# An Antibody Fv Against a DUF3303 Protein: Edits Across the Interface

## The starting design and its site

The target was a DUF3303 domain-containing protein from the Rhizobium/Agrobacterium group, a family whose name marks it as a domain of unknown function.

Target sequence: MPGTFATLYIFAFDLDDRDQAVQAFAPRVAASKAAAIEEARHLEGRHAGVVVWRREGDPVVGEEGEPEVVFSVGRVGDFA

The binder was an antibody Fv. Its heavy chain carries the prefix H: and its light chain L:, while residues without a prefix belong to the target, so H42 is a target histidine. Numbers run sequentially along each chain and do not follow an antibody numbering scheme.

Starting binder sequences: VH: QVQLQQSAAELARPGASVKMSCKASGYTFATFEMHWIKQRPGQGLEWIGYIVPKYGIIEYNQKFRDKTTLTADKSSSTAYMQLSSLTSEDSAVYYCARGDYLIRAIDYWGQGTLVTVSA VL: QAVVTQESALTTSPGETVTLTCRSSTGAVTTGNYANWVQEKPDHLFTGLIGGTSNRVPGVPARFSGSLIGDKAALTITGAQTEDEAIYFCALQYGGPTVFGGGTKLTVL

Here is the predicted structure of the unmutated complex.
Amino acid sequence: MPGTFATLYIFAFDLDDRDQAVQAFAPRVAASKAAAIEEARHLEGRHAGVVVWRREGDPVVGEEGEPEVVFSVGRVGDFA
Amino acid sequence: QVQLQQSAAELARPGASVKMSCKASGYTFATFEMHWIKQRPGQGLEWIGYIVPKYGIIEYNQKFRDKTTLTADKSSSTAYMQLSSLTSEDSAVYYCARGDYLIRAIDYWGQGTLVTVSA
Amino acid sequence: QAVVTQESALTTSPGETVTLTCRSSTGAVTTGNYANWVQEKPDHLFTGLIGGTSNRVPGVPARFSGSLIGDKAALTITGAQTEDEAIYFCALQYGGPTVFGGGTKLTVL
């Protein structure tokens, strides 16, 4: 799509002392959907939950759309 | 043939650091996990962590997070583990082992690197 | 931390079927623990046999199989051979860490 970019983020979540899913680290950025899913599968099983989402951005305007979840497993916390 | 060739035995003093290597051949090094495992007599095997060189994914067992540093050099197909602030409890054989995330297996193991920490 | 428990020793004979088990202190072992089985032969010769509960590593003889039996992971050797005499470790993944059992010494007489 002319004038926009899609960014793939990988989130991992661990459970805190109150059994709530919180981010384990700052989101990873991936080069493609296939790469993001491959990274997520390496992380799967090591964290309570893993999510891949994409967000389209417009660098001219600086706006970001709502994230689209493209992969999700386990206990997922707030990422939007 | 998948082979993991580990560096020679290390003799070190308490408080020092050692860095060992694991050279991989016979597969696409960058895309597989490289795990590290500690074996002490009578204590069995302890998992240290893994690295995925292509993505820079590194996961540590929290027990070893402050003790170990995992790195990889894709151009030489070599993974490294550094042990810091050595004590007698770090005396062990350390293995690298390849992980295949498609079948969830730790399949090929190196021959081990013996670390001896003594005054 | 979770404790992974294995039989300390088992004895079998050539041609017999033997099953090694792997128990978790946290409850029933599930496929989410990605059970691994690893063989150690003398002089620290380690070979992966099974991962993800039941996935045989390519090149591992078909007599080795992995499964869940009741609450435990299991390694079954169907038609044991003398070269199968070794120490067998299981490993279970618990979110963050992988935890190894203490190993089972299998003797083939």

The starting design sat on a helical stretch from A35 to R46, with F25, R28, H47 and A48 at its edges. This surface is strongly charged: E38, E39 and E44 are acidic, R28, R41 and R46 are basic, and L43 offers a nonpolar patch among them.

In the modelled complex, the heavy chain covered most of the helix. H:E33 hydrogen-bonded to H42 and packed against it, as did H:V52 by packing alone. H:Y55 lay over A35, E38 and E39 and hydrogen-bonded to E38, while its backbone bonded to R28. H:Y101 covered E38, R41 and H42, and H:R104 paired with E44. The light chain met the end of the helix, where L:Q93, L:G96 and L:T98 all hydrogen-bonded to R46.

Both the structures and the verdicts on binding were computed, resting on how a structure prediction model judged each interface, and nothing was measured. Each design was compared with the working design, meaning the best one so far.

## H:Y101 and the CDR-L3 loop

The first design combined H:E59N, H:Y101N and L:G95Y. H:E59, in CDR-H2, had hydrogen-bonded to H47 and packed on it. H:Y101, in CDR-H3, had covered E38, R41 and H42. L:G95, in CDR-L3, had only skimmed G45, R46 and H47. Together the edits were predicted to be very harmful, and the starting design remained the working design. The model could not place the altered residues reliably, so their new contacts cannot be read. Asparagine is smaller than tyrosine and has no aromatic ring, which may have cost packing at H:101, but the three effects cannot be separated.

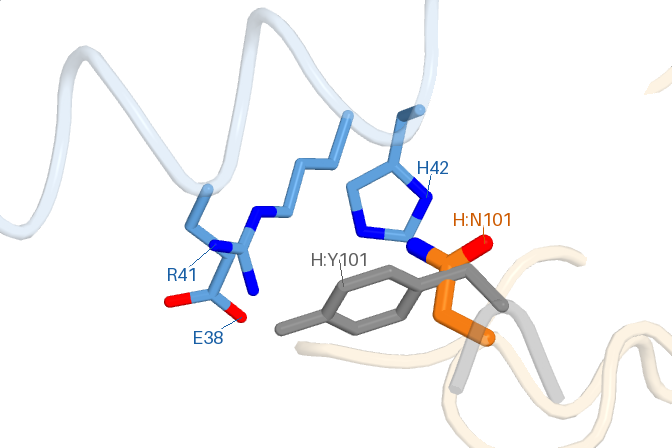
H:Y101N laid onto the earlier design's pose, with the old side chain in gray, the new one in orange and target residues E38, R41 and H42 in blue. Throughout, dashed lines are the polar contacts of just the one model drawn; only those that persist from model to model count as bonds in the text.

The next design brought together H:Y101L, L:G96Y and L:T98V. H:Y101 still covered E38, R41 and H42. L:G96 had joined R46 through backbone hydrogen bonds, and L:T98 had hydrogen-bonded to R46. Predicted binding was greatly reduced, and none of the edits was carried forward. Again the pose was too uncertain to show what replaced the old contacts. Valine's side chain cannot form the hydrogen bond that threonine's can, a plausible part of the loss, though no single edit can be blamed.

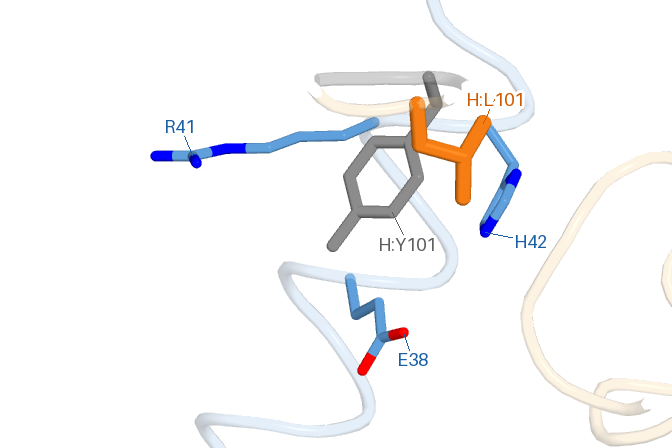
H:Y101L laid onto the earlier design's pose, with target residues E38, R41 and H42.

## CDR-H2 across the helix

H:I57L was a single edit in CDR-H2, at a position where isoleucine had packed on E39 and H42. The edit was predicted to be helpful, and it entered the working design. Leucine packed on R28, H42 and L43, giving up E39, while H:Y50 lost its hydrogen bond to the backbone of H42. The two side chains are equally greasy and equal in size, so the likely gain came from leucine's different branching, which let it meet the nonpolar L43.

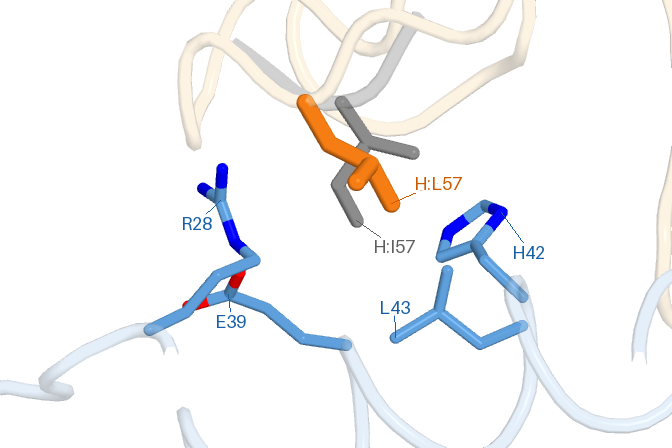
H:I57L, with target residues R28, E39, H42 and L43.

A pair of edits followed, H:G56R in CDR-H2 and L:P97F in CDR-L3. Neither old residue did much: H:G56 lay at the margin of R28, and L:P97 at the margin of R46. Predicted binding was reduced, and the working design stayed as it was. H:R56 remained at the edge of R28, and L:F97 found no lasting contact. Around R46, H:E33 gained a salt bridge, but H:R104 came close with the same charge, and contacts from H:W47, L:Q93 and L:G96 were lost. A second arginine near R28 may have been unwelcome for its like charge, although the pair leaves the blame unassigned.

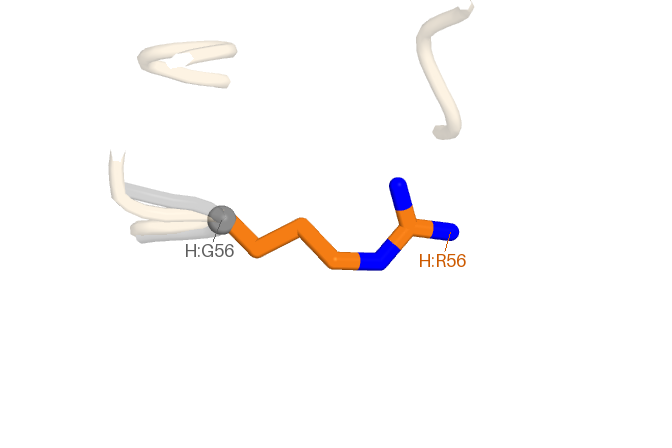
H:G56R, with no target residue close enough to be drawn.

H:L57F was then joined to H:R104E in CDR-H3. H:L57 packed on R28, H42 and L43, while H:R104 at this stage only grazed R41, H42 and E44. This pair was predicted to be severely harmful and was not kept. No dependable contacts could be read for either new residue. Glutamate at H:104 would have set a negative charge near E44, a likely source of repulsion, but the bulkier phenylalanine may have contributed too.

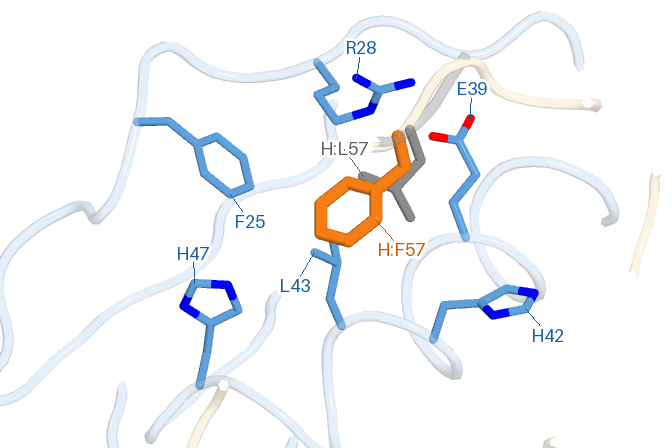
H:L57F laid onto the earlier design's pose, with target residues F25, R28, E39, H42, L43 and H47.

H:L57Q tested the same position alone, replacing the leucine that covered R28, H42 and L43. Predicted binding fell sharply, and leucine was retained. Glutamine packed only on L43, even though H:Y50 recovered its hydrogen bond to the backbone of H42. Because nothing else changed, the loss belongs to this edit. A polar side chain is probably a poor partner for the nonpolar L43.

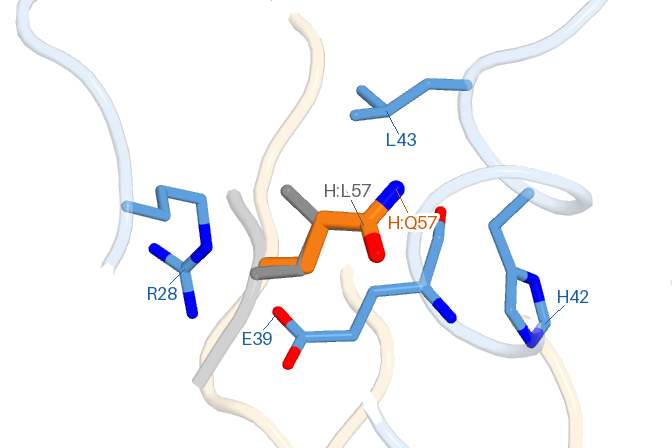
H:L57Q, with target residues R28, E39, H42 and L43.

## CDR-L3 along G45 and R46

Two glycines were changed in the next design, through H:G56N and L:G95S. H:G56 sat at the margin of R28, and L:G95 made only slight contact with G45, R46 and H47. Predicted binding was improved, and both edits were carried forward. H:N56 stayed at the margin, whereas the side chain of L:S95 hydrogen-bonded to the backbone of R46. H:Y50 also regained its hydrogen bond to the backbone of H42, while L:Y34 stopped packing on G45. The small, polar serine offers the more visible reason for the gain, but the share due to H:N56 is unknown.

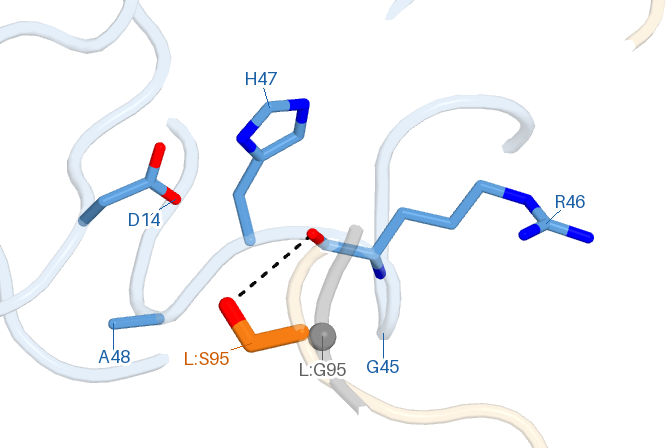
L:G95S, with target residues D14, G45, R46, H47 and A48.

L:Y94G removed a tyrosine that lightly touched G45 and R46. The edit was predicted to be harmless, with binding about the same, and the working design kept its tyrosine. L:G94 formed backbone-to-backbone hydrogen bonds with G45 and R46. L:Y34 packed on G45 and L:S95 on A48, while L:Q93 no longer packed on R46. The tyrosine side chain had done little here, so there was probably little to lose.

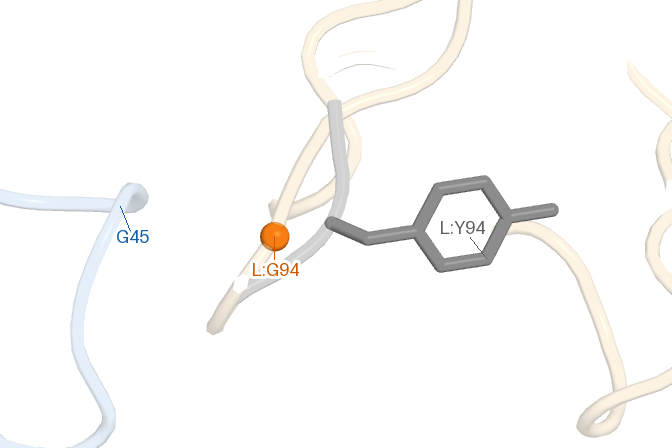
L:Y94G, with target residue G45.

L:Q93A took away a busier side chain. L:Q93 had hydrogen-bonded to R46 and to the backbone of G45, and had packed on both residues. Even so, predicted binding was essentially unchanged, and the edit was not adopted. Alanine merely brushed G45, while L:Y34 packed on that residue. That packing may have offset part of the loss, but the contacts do not fully explain why so little changed.

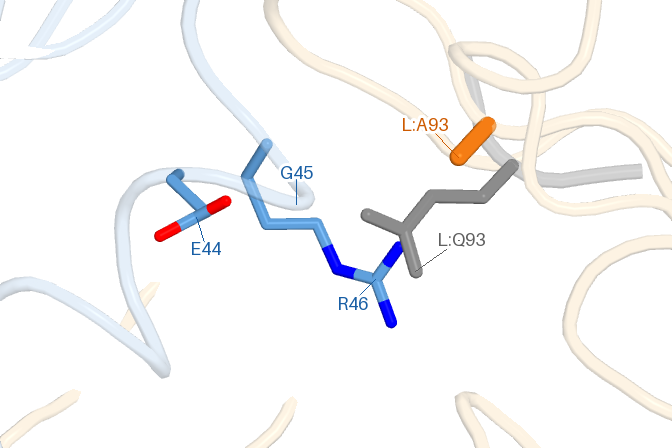
L:Q93A, with target residues E44, G45 and R46.

## H42, R46 and E44 under three loops

H:V52I added a little bulk in CDR-H2, where valine packed on H42. Predicted binding was reduced, so valine stayed. Isoleucine still packed on H42, but the neighboring H:L57 shifted its packing from H42 to E39. The larger side chain may have crowded this part of the interface.

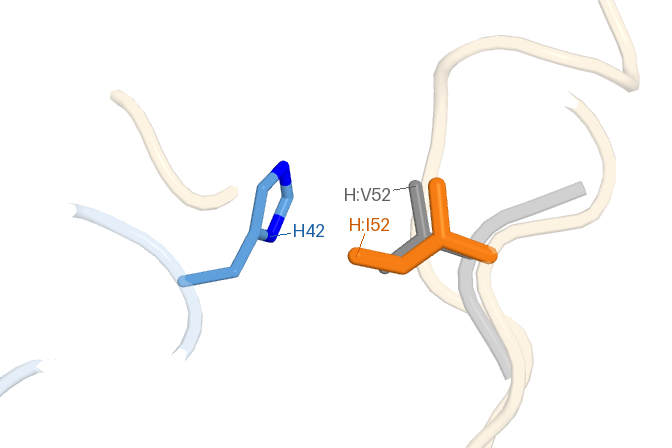
H:V52I, with target residue H42.

In the light chain, L:G32S, L:Q93A and L:G96N were combined. L:G32, in CDR-L1, had no lasting target contact. L:Q93 made its bonds and packing at G45 and R46, and L:G96 shared a backbone-to-backbone hydrogen bond with R46. The trio was predicted to be harmless, neither gaining nor losing appreciably, and the working design stood. L:S32 remained out of reach, and both L:A93 and L:N96 only lightly met R46. L:Y34 packed on G45, but H:W47 lost its packing on R46 and H:Y50 its bond to the backbone of H42. The contacts alone would suggest a cost, and they do not explain why none was predicted.

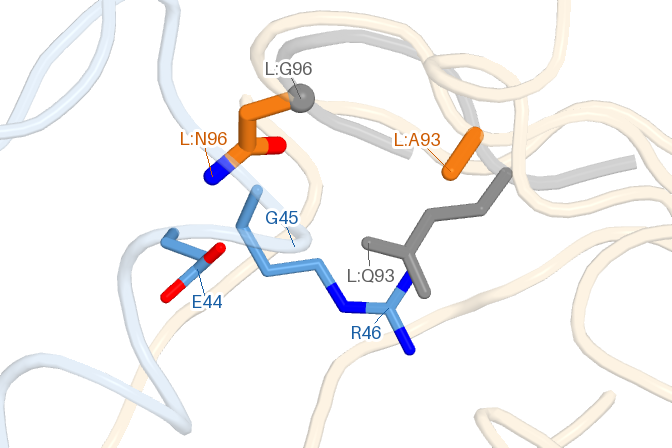
L:Q93A and L:G96N, with target residues E44, G45 and R46.

H:R104H replaced an arginine in CDR-H3 that, in the working design, formed a salt bridge with E44 and hydrogen-bonded to the backbone of R41. Predicted binding was unchanged, and arginine was left in place. The histidine had no lasting contact with the target. Losing an apparent salt bridge without a predicted penalty is not explained by the contacts, though it suggests that this pairing contributed little.

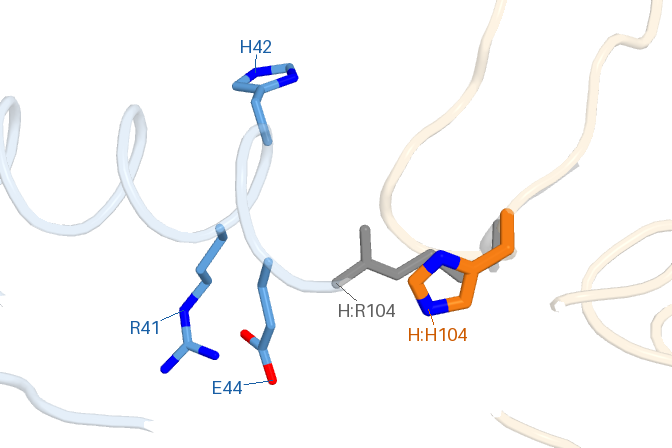
H:R104H, with target residues R41, H42 and E44.

## CDR-L3 as a group

The next design changed three CDR-L3 positions at once, with L:Q93A, L:Y94G and L:G96N. L:Q93 bonded and packed at G45 and R46, L:Y94 touched both lightly, and L:G96 held R46 through a backbone-to-backbone hydrogen bond. The combination was predicted to be helpful, and all three edits joined the working design. L:A93 made slight contact with G45 and R46, L:G94 formed a backbone-to-backbone hydrogen bond with G45, and L:N96 kept the one with R46. H:E33 gained a salt bridge with R46 and L:Y34 packed on G45, while H:Y50 lost its bond to the backbone of H42. The new pairing of opposite charges is a reasonable explanation, but the credit belongs to the group: L:Q93A and L:Y94G had each been neutral alone.

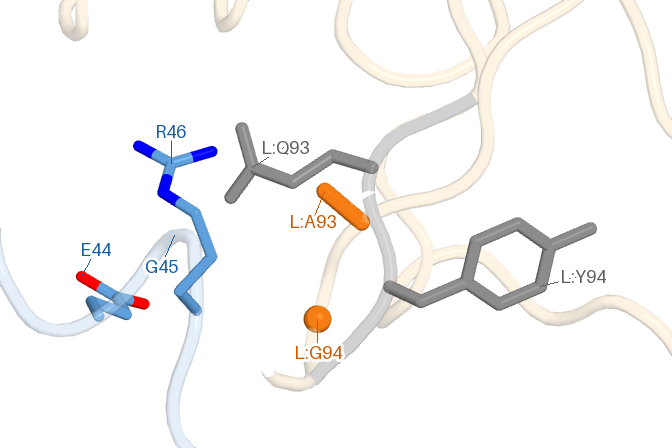
L:Q93A and L:Y94G, with target residues E44, G45 and R46.

## CDR-H2 and its neighbors

H:Y50H and H:E59F were introduced together in CDR-H2. H:Y50 packed on R46, and H:E59 packed on L43 and H47 while hydrogen-bonding to H47. Predicted binding was greatly reduced, and the working design was unaltered. The model gave no trustworthy position for either new side chain. Phenylalanine cannot replace glutamate's charge or its hydrogen bond to H47, which may explain some of the loss, but the two edits were not separated.

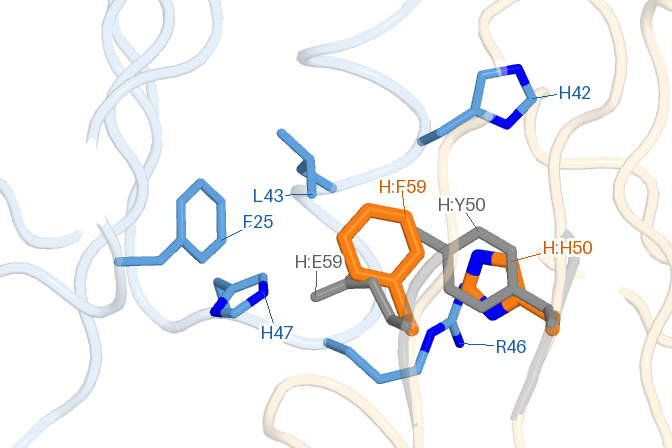
H:E59F and H:Y50H laid onto the earlier design's pose, with target residues F25, H42, L43, R46 and H47.

Three arginines came next, through H:Y55R, H:L57R and L:Y34R. H:Y55 covered A35, E38 and E39 and hydrogen-bonded to E38, with its backbone bonded to R28. H:L57 packed on R28, H42 and L43, and L:Y34 packed on E44 and G45 with a hydrogen bond to E44. The set was predicted to be very harmful and was set aside. Its contacts could not be resolved with confidence. Arginine at H:57 would have brought a positive charge toward R28, a probable conflict, though the other two edits may have mattered as much.

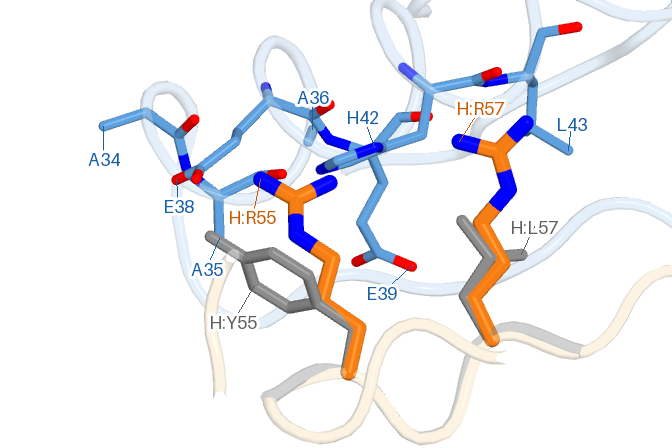
H:Y55R and H:L57R laid onto the earlier design's pose, with target residues A34, A35, A36, E38, E39, H42 and L43.

H:Y50L was tried alone, in place of the tyrosine packed on R46. The edit was predicted to be harmless, leaving binding about level, and tyrosine was kept. Leucine also packed on R46. H:L57 exchanged its packing on H42 for E39, and H:E59 formed a salt bridge with R46 but no longer packed on H47. Leucine's nonpolar bulk was probably enough to preserve the packing, with no need for an aromatic ring.

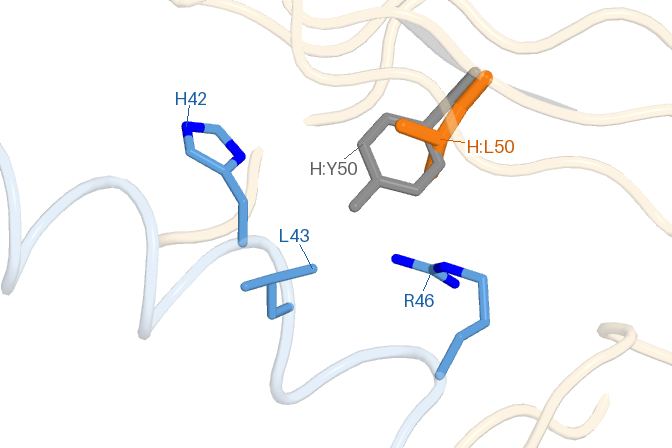
H:Y50L, with target residues H42, L43 and R46.

H:V52I, H:L57D and L:G94L formed the following design. H:V52 packed on H42, H:L57 on R28, H42 and L43, and L:G94 shared a backbone-to-backbone hydrogen bond with G45. Predicted binding dropped steeply, and none of the three was retained. H:I52 still packed on H42, and L:L94 only skimmed G45. H:D57 formed a salt bridge with R28 but sat close to E39, which has the same charge. H:E59 also paired with R28, H:Y50 bonded to the backbone of H42, and the backbone of H:I58 bonded to R28 as that of H:Y55 let go. H:W47 lost its packing on R46. Repulsion from E39 may have outweighed the new salt bridges, although the edits were not isolated.

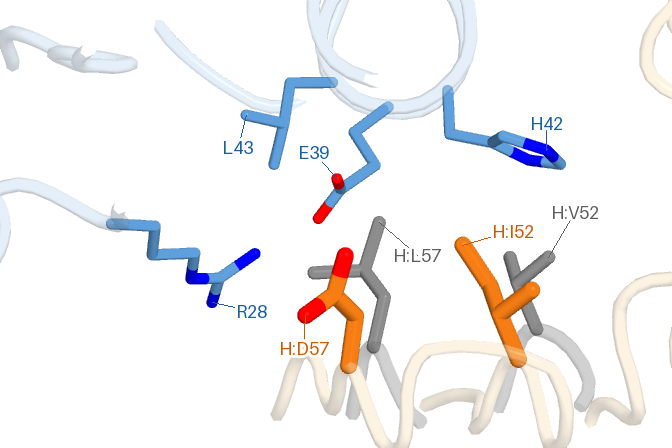
H:L57D and H:V52I, with target residues R28, E39, H42 and L43.

H:H35F, in CDR-H1, was paired with L:G94A. H:H35 had only grazed R46, while L:G94 held G45 through its backbone. Predicted binding was reduced, and neither edit was adopted. H:F35 packed on R46, and L:A94 made backbone-to-backbone hydrogen bonds with G45 and H47. In exchange, H:W47 lost its packing on R46 and H:Y101 its packing on E38. The bulkier aromatic ring may have displaced H:W47, but the contribution of L:G94A is unknown.

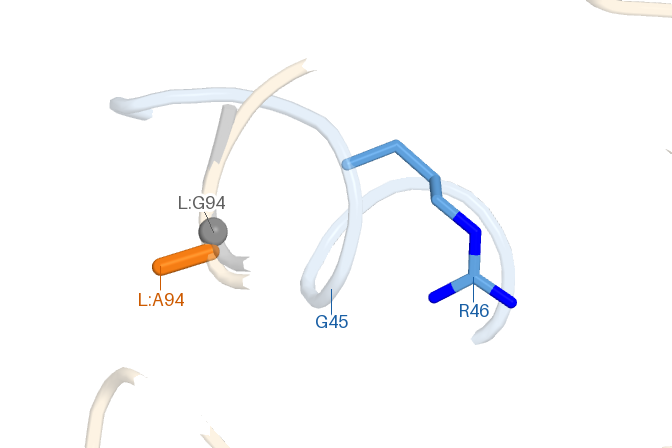
L:G94A, with target residues G45 and R46.

## The final design

The best design overall therefore carried H:G56N, H:I57L, L:Q93A, L:Y94G, L:G95S and L:G96N. It was predicted to bind far better than the starting design, and the model placed its interface with confidence. Besides the contacts already described, H:K54 formed a salt bridge with E38.

Final binder sequences: VH: QVQLQQSAAELARPGASVKMSCKASGYTFATFEMHWIKQRPGQGLEWIGYIVPKYNLIEYNQKFRDKTTLTADKSSSTAYMQLSSLTSEDSAVYYCARGDYLIRAIDYWGQGTLVTVSA VL: QAVVTQESALTTSPGETVTLTCRSSTGAVTTGNYANWVQEKPDHLFTGLIGGTSNRVPGVPARFSGSLIGDKAALTITGAQTEDEAIYFCALAGSNPTVFGGGTKLTVL

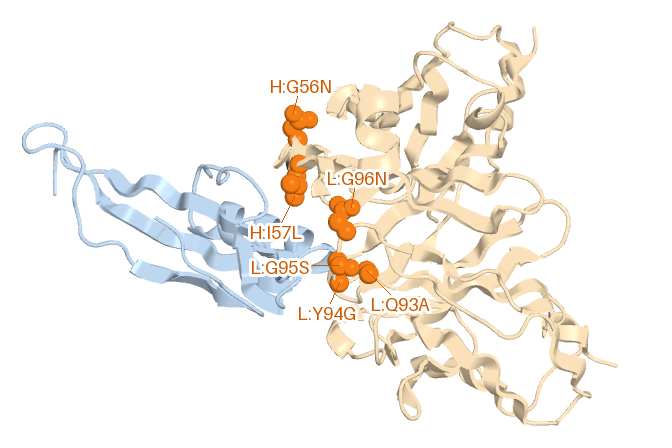
The whole final complex, with the target in pale blue, the binder in pale orange and the side chains that differ from the start shown as orange spheres.

## What this target favors in a binder

The predictions most clearly favored leucine at H:57, against R28, H42 and L43. It outperformed isoleucine, and glutamine alone was strongly harmful. Phenylalanine, arginine and aspartate appeared only in poor combinations, so their individual costs remain uncertain. At H:52, valine was favored over the slightly larger isoleucine.

Tyrosines at H:55 and H:101 covered the acidic helix face and its neighbors, and the predictions support keeping them, though their replacements were never tested alone. The same caution applies to glutamate at H:59, beside L43 and H47. H:50 was more tolerant, accepting leucine as well as tyrosine, while histidine was tried only alongside another edit.

Near G45 and R46, the predictions favored a compact CDR-L3 with alanine, glycine, serine and asparagine at L:93 to L:96, relying largely on backbone hydrogen bonds. That preference belongs to the combination, not to any one residue. Glutamate at H:33 suited the basic R46. Arginine at H:104 matched E44 but appeared dispensable, since histidine did as well; glutamate there is best avoided, with some doubt because it was tested in a pair.

Overall, the predictions favor a nonpolar side chain over L43, tyrosines along the acidic helix face and small residues beside G45. They advise against polar replacements at H:57, extra bulk at H:52 and, more tentatively, like charges near R28, E39 or E44.